The target is ribosomal protein L13 from Clostridium, possibly a single domain of it.

Target sequence: MSNDVNIILEKIKMSPKVRSGNDLIVVLSSNAVKLSTERFNEAVEYIWECKLVKILKVERRGIYIAKIYVDVTT

Starting nanobody, numbered sequentially along the chain: QLQLVESGGGLVQAGGSLRLSCTASGSVKLWGWFRQGPGKEREFVASINSKTGRTYYADSVKGRFTISRDNAKNTLYLQMNSLKSEDTAVYYCAAVEDTDDDNSETHWGKGTRVTVSS

Predicted structure:
């Protein structure tokens, strides 16, 4: 588990949660963590592929993921 | 200004295969394929990190499409197998130039049309 992955997972845990219907959602911008655009994207793609959290969707700026929508409903 | 030229699009029957290519005018650190179907938003298809070779795919194409690159030729490929009608789209090459700064600007090709008939 890389340090970058843990930074993002901890940030998700500490982030404000928004209720949308029956879902509890965290919206995380790449700017909310102190990672380069490249490191953020590599870590997010790992998190998504390994299903470490449930990513509902992403917003991209070109190829790079700029924002993720995470379902944190327990 | 990084220039991208796609080729390889065309008409193919469902179940068929097609290979797309994209050549860049300079060094690339991150490549991608995107597509835009009729009446749809442009969507991510696949990406490859030019240095590590690590790949990522949209769920809709996993197991059917393979992205690859040839760094010596500054060329990106997309092998598309088991094509379906829903794969009909204009396919765009995308790239981020390999520079010394924190440049994250994505450059786009003009696109190549793929039509999958049943």
């Amino acid at each position: 588990m890389s340090n970058d992955v843990n930074i993002i997972l901890e940030k998700i845990k500490m982030s404000p949660k928004v209720r949308s219907g029956n879902d509890l959602i965290v919206v995380l911008s790449s700017n909310a963590v102190k990672l380069s655009t490249e490191r953020f994207n590599e870590a997010v793609e790992y998190i998504w592929e390994c299903k470490l959290v449930k990513i509902l969707k992403v917003e991209r700026r070109g190829i790079y993921i700029a924002k993720i929508y995470v379902d944190v409903t327990t | 200004q990084l220039q991208l030229v796609e080729s390889g699009g065309g008409l193919v029957q469902a179940g068929g295969s097609l290979r797309l290519s994209c050549t860049a005018s300079g060094s690339v650190k991150l490549w991608g394929w995107f597509r835009q179907g009729p009446g749809k938003e442009r969507e991510f298809v696949a990406s490859i990190n030019s240095k590590t070779g690590r790949t990522y795919y949209a769920d809709s194409v996993k197991g059917r499409f393979t992205i690859s690159r040839d760094n010596a030729k500054n060329t990106l490929y997309l092998q598309m197998n088991s094509l379906k009608s829903e794969d009909t789209a204009v396919y765009y090459c995308a790239a981020v130039e390999d520079t010394d700064d924190d440049n994250s600007e994505t450059h786009w090709g003009k696109g190549t049309r793929v039509t999958v008939s049943s």

All structures and binding effects here are model predictions, and experiments might show something different.

## Candidate 1: Lys29Arg

Binder Lys29 rests against target Glu38 and forms a salt bridge with it. The predicted effect of Lys29Arg is unfavorable for binding, so lysine stays. Arginine makes the same interactions, and the contacts do not explain the decline.

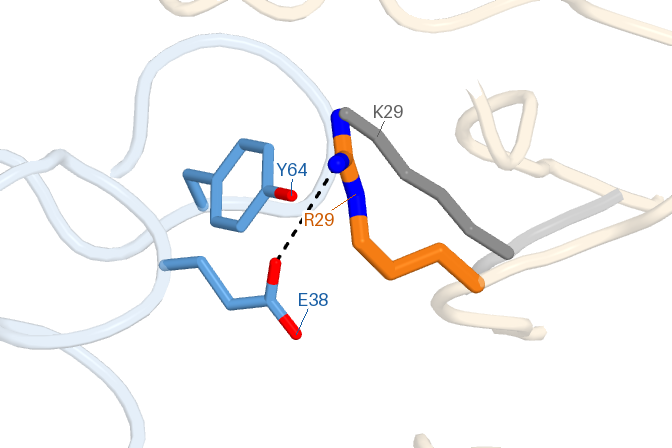
Lys29Arg near target Glu38 and Tyr64, with the old side chain gray, the new one orange and target residues blue. The close-ups each come from a single predicted structure, whose polar contacts are dashed; some don't hold up in repeat predictions, and the text doesn't count them.

## Candidate 2: Ala94Tyr

Binder Ala94 lies against target Ile63. Carrying Ala94Tyr, the modelled complex appears far less stable than the running best, and the edit is dropped. No reliable pose emerges, possibly because an aromatic ring cannot fit where the methyl group sits.

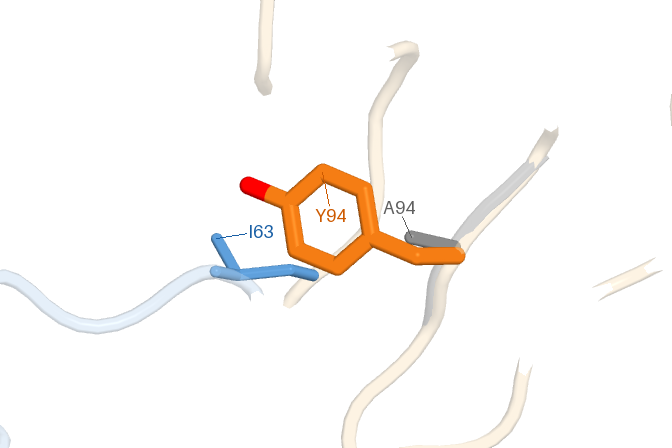
Ala94Tyr laid onto the earlier design's pose, with target Ile63.

## Candidate 3: Ser47Leu

Binder Ser47 only grazes target Glu45 and Ile63. Ser47Leu is predicted to be strongly affinity-reducing, so serine remains. The variant cannot be placed with confidence; leucine may crowd a site suited to a small polar residue.

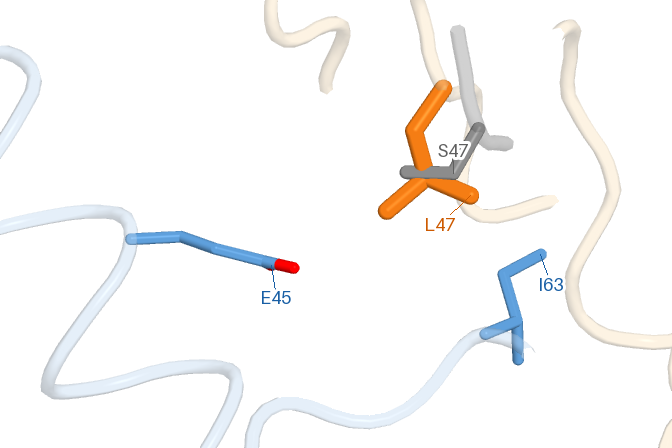
Ser47Leu with target Glu45 and Ile63.

## Candidate 4: Leu30Phe

Binder Leu30 nestles against target Ile63 and Tyr64. Under Leu30Phe, interaction with the target is expected to be heavily disfavored, and leucine is retained. The binding geometry becomes uncertain. Since both residues are hydrophobic, the size and rigidity of the ring are the likely problem.

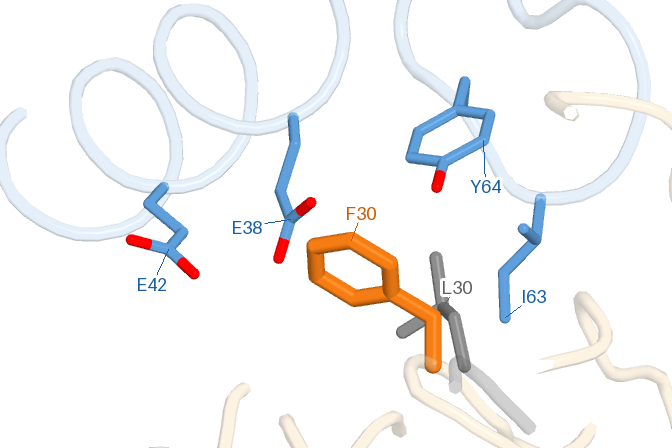
Leu30Phe with target Glu38, Glu42, Ile63 and Tyr64.

## Candidate 5: Asn49Arg

Binder Asn49 hydrogen-bonds to target Glu42. The computed effect of Asn49Arg is favorable for binding, and this candidate becomes the running best. Arg49 lies along Glu42 and forms salt bridges with target Glu38, Glu42 and Glu45. These glutamates line one face of a helix, which probably suits a long, positively charged side chain.

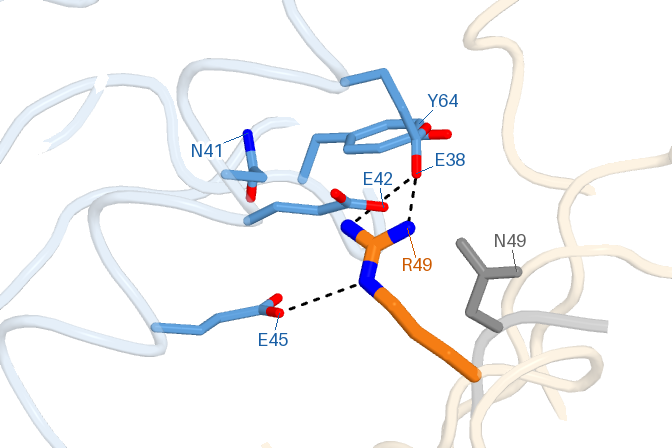
Asn49Arg with target Glu38, Asn41, Glu42, Glu45 and Tyr64.

## Candidate 6: Ala94Arg

Ala94Arg replaces the binder's methyl group beside target Ile63. With this edit, the complex is predicted to be much less stable than the running best, so alanine stays. As with tyrosine, no dependable pose is found. Bulk is the likely shared cause, perhaps compounded by placing a charge against a hydrophobic residue.

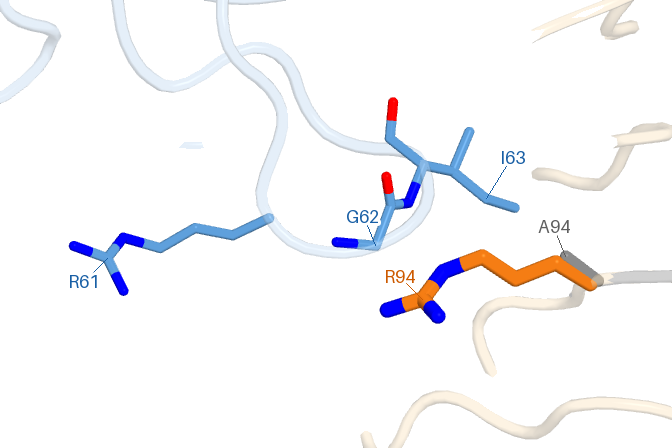
Ala94Arg laid onto the earlier design's pose, with target Arg61, Gly62 and Ile63.

## Candidate 7: Ala94Asn

Ala94Asn puts a short amide at the same binder site next to target Ile63. The prediction classifies it as roughly affinity-neutral, and it is not carried forward. Asn94 touches target Gly62 and hydrogen-bonds to the Ile63 backbone. Among other shifts, binder Thr106 loses its own bond to that backbone, so gains and losses may cancel.

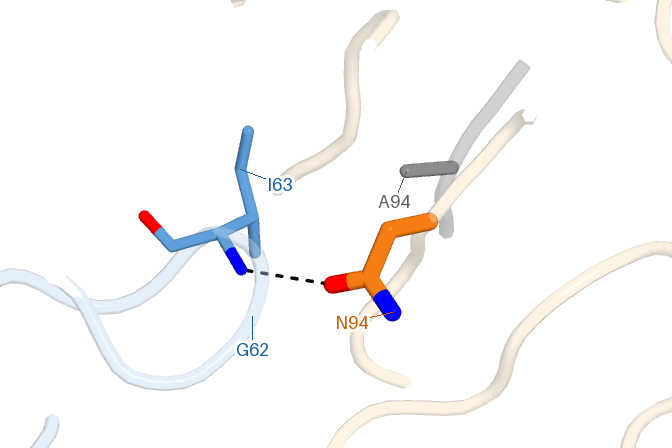
Ala94Asn with target Gly62 and Ile63.

## Candidate 8: Arg49Leu

Binder Arg49 pairs with target Glu38, Glu42 and Glu45. Under Arg49Leu, the modelled interaction is strongly disfavored, and arginine is kept. The variant has no well-defined placement. Leucine offers neither arginine's charge nor asparagine's hydrogen bonding, which plausibly makes it a poor partner for this acidic surface.

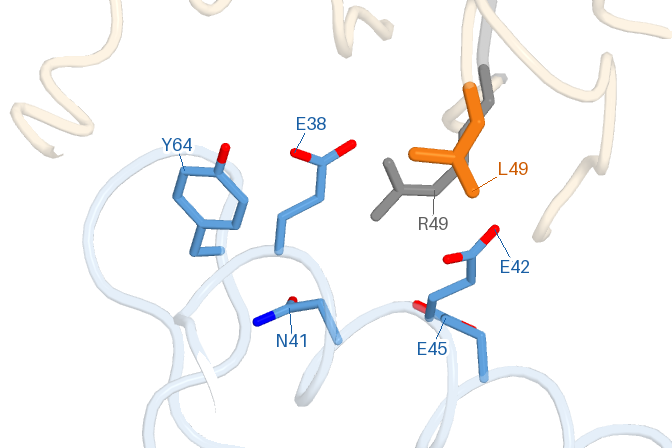
Arg49Leu with target Glu38, Asn41, Glu42, Glu45 and Tyr64.

## Candidate 9: Asn103Asp

Binder Asn103 has no consistent contact with the target in the running best. The predicted effect of Asn103Asp is about neutral for binding, and the edit is not adopted. Aspartate also finds no steady partner, which probably explains why the added charge matters little.

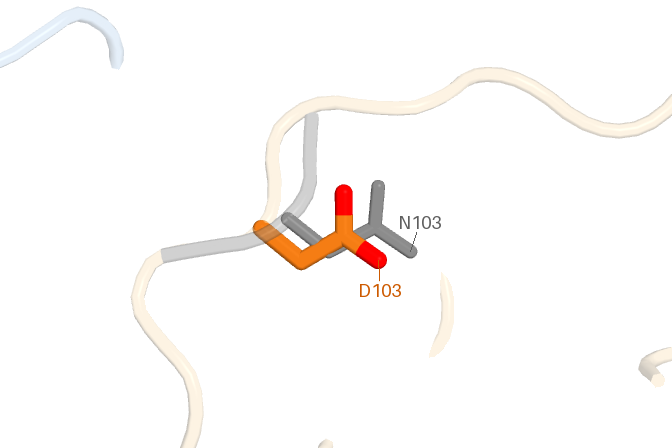
Asn103Asp, with no target residue close enough to be drawn.

## Candidate 10: Tyr56Asn

In the running best, binder Tyr56 leans on target Trp48. Carrying Tyr56Asn, the modelled complex appears more stable, and the edit is carried forward with Asn49Arg. Asn56 meets target Glu45, while binder Arg54 gains contact with Glu45 and binder Trp108 with target Gly62. Removing the ring may let the surrounding surface settle closer.

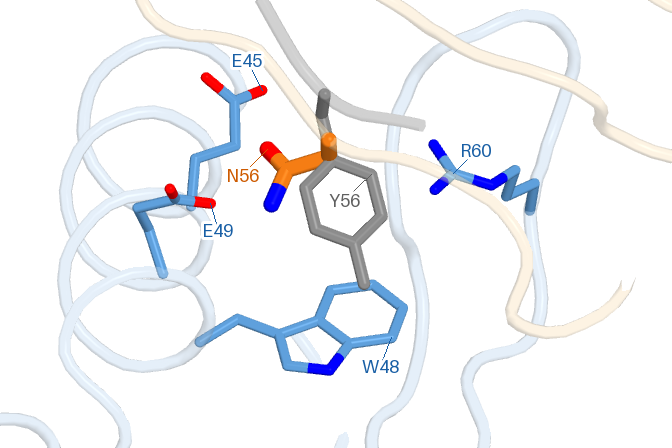
Tyr56Asn with target Glu45, Trp48, Glu49 and Arg60.

## Candidate 11: Gly32Leu

Binder Gly32 makes only marginal contact with target Ile63. Gly32Leu is computed to be strongly affinity-reducing and is discarded. With no trustworthy pose, the cause is uncertain: there may be no room for a side chain, either at the interface or within the nanobody.

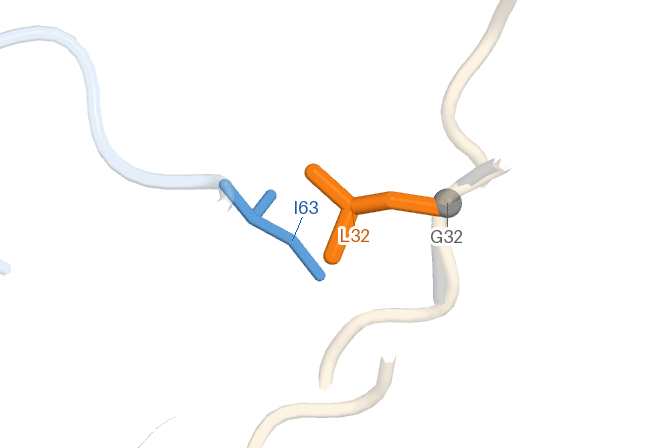
Gly32Leu laid onto the earlier design's pose, with target Ile63.

## Candidate 12: Thr106Met

Binder Thr106 sits against target loop residues Gly62 and Ile63 and hydrogen-bonds to the Ile63 backbone. Under Thr106Met, interaction is predicted to be disfavored, so threonine stays. Methionine still touches both residues but loses the hydrogen bond, a likely cost of removing the hydroxyl. Contacts also shift elsewhere, with binder Phe34 leaving target Arg60 and binder Trp108 leaving Gly62.

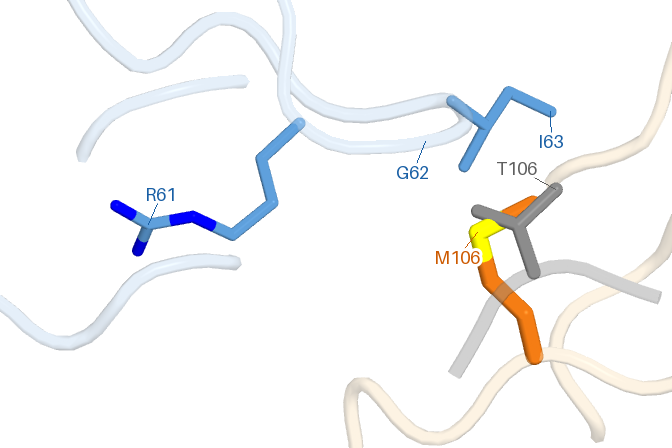
Thr106Met with target Arg61, Gly62 and Ile63.

## Candidate 13: Asn56Arg

Binder Asn56 contacts target Glu45. The computed effect of Asn56Arg is essentially neutral for binding, and asparagine remains. Arg56 reaches target Trp48 but lies near the like charge of target Arg60, and binder Arg54 loses its packing against target Glu45 and Tyr46. These costs may offset the new contact.

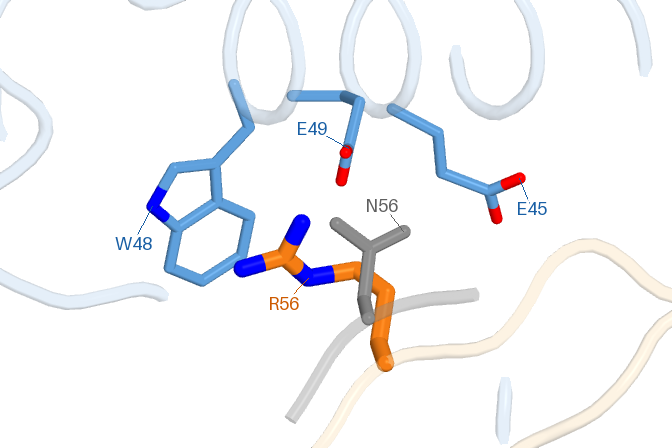
Asn56Arg with target Glu45, Trp48 and Glu49.

## Candidate 14: Thr106Val

Thr106Val swaps a hydroxyl for a methyl in the binder residue that touches target Gly62 and bonds to the Ile63 backbone. The predicted complex appears far less stable than the running best, and the edit is rejected. Valine keeps only the packing against Ile63, and other losses include the salt bridge from binder Lys29 to target Glu38. Because valine resembles threonine in shape, the hydroxyl again seems important.

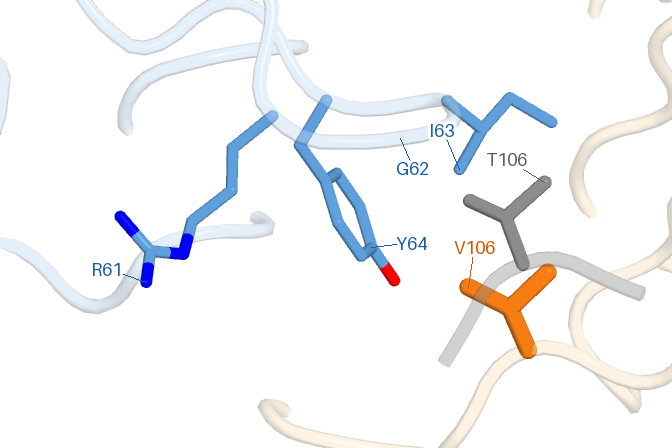
Thr106Val with target Arg61, Gly62, Ile63 and Tyr64.

## Candidate 15: Asn103Asp

In the running best, binder Asn103 now lightly brushes target Tyr64. Asn103Asp is predicted to be affinity-enhancing and is carried forward. Asp103 contacts target Thr37 and forms a salt bridge with target Arg61, while the backbone of binder Thr55 gains a hydrogen bond to target Glu49. Only Tyr56Asn separates this sequence from candidate 9, suggesting that it shifts the pose enough to bring the opposite charges together.

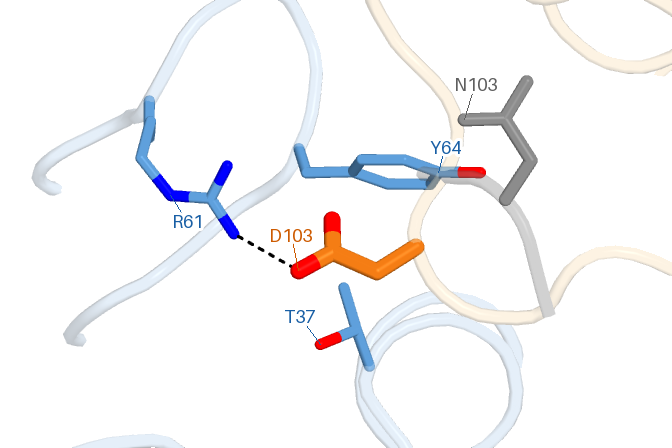
Asn103Asp with target Thr37, Arg61 and Tyr64.

## Candidate 16: Asn56Leu

Binder Asn56 now touches target Glu45 and Trp48 and hydrogen-bonds to the Glu45 backbone. Under Asn56Leu, interaction is expected to be largely unaffected, and asparagine is kept. Leucine preserves the packing without the hydrogen bond. Since arginine is also tolerated, the earlier gain here probably owes more to removing tyrosine than to adding the amide.

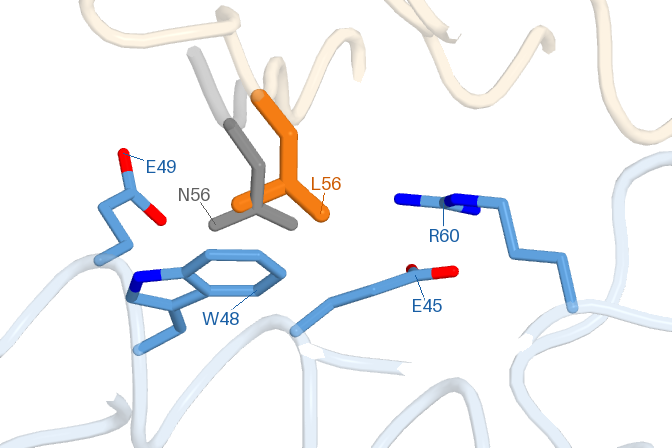
Asn56Leu with target Glu45, Trp48, Glu49 and Arg60.

## The resulting design and the target's preferences

The best design overall carries Asn49Arg+Tyr56Asn+Asn103Asp. It is predicted to bind far better than the starting nanobody, with a confidently modelled interface.

Final sequence: QLQLVESGGGLVQAGGSLRLSCTASGSVKLWGWFRQGPGKEREFVASIRSKTGRTNYADSVKGRFTISRDNAKNTLYLQMNSLKSEDTAVYYCAAVEDTDDDDSETHWGKGTRVTVSS

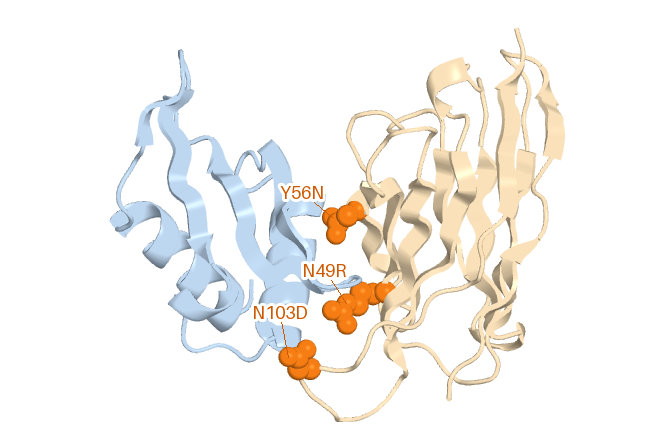
The whole final complex, with the target pale blue, the binder pale orange and side chains that differ from the start as orange spheres.

The predictions favor charge complementarity along the target's acidic helix. Binder position 49 does best with arginine, which spans target Glu38, Glu42 and Glu45, and position 29 prefers lysine to arginine opposite Glu38. Binder Arg54 also pairs with target Glu49, although no edit tests it. At binder position 56, asparagine is preferred to tyrosine, with leucine and arginine comparable to asparagine. Aspartate at binder position 103 helps when it can reach target Arg61, as it does with Asn56 in place.

Around the target's Arg60 to Tyr64 segment, the predictions favor a close fit: leucine at binder position 30, small residues at 32, 47 and 94, and threonine at 106 to bond with the Ile63 backbone. Binder Phe34, Phe44, Val96 and Trp108 add packing here but are untested. The changes to avoid are bulky substitutions near target Ile63, a hydrophobic residue at binder position 49, and loss of the hydroxyl at binder position 106.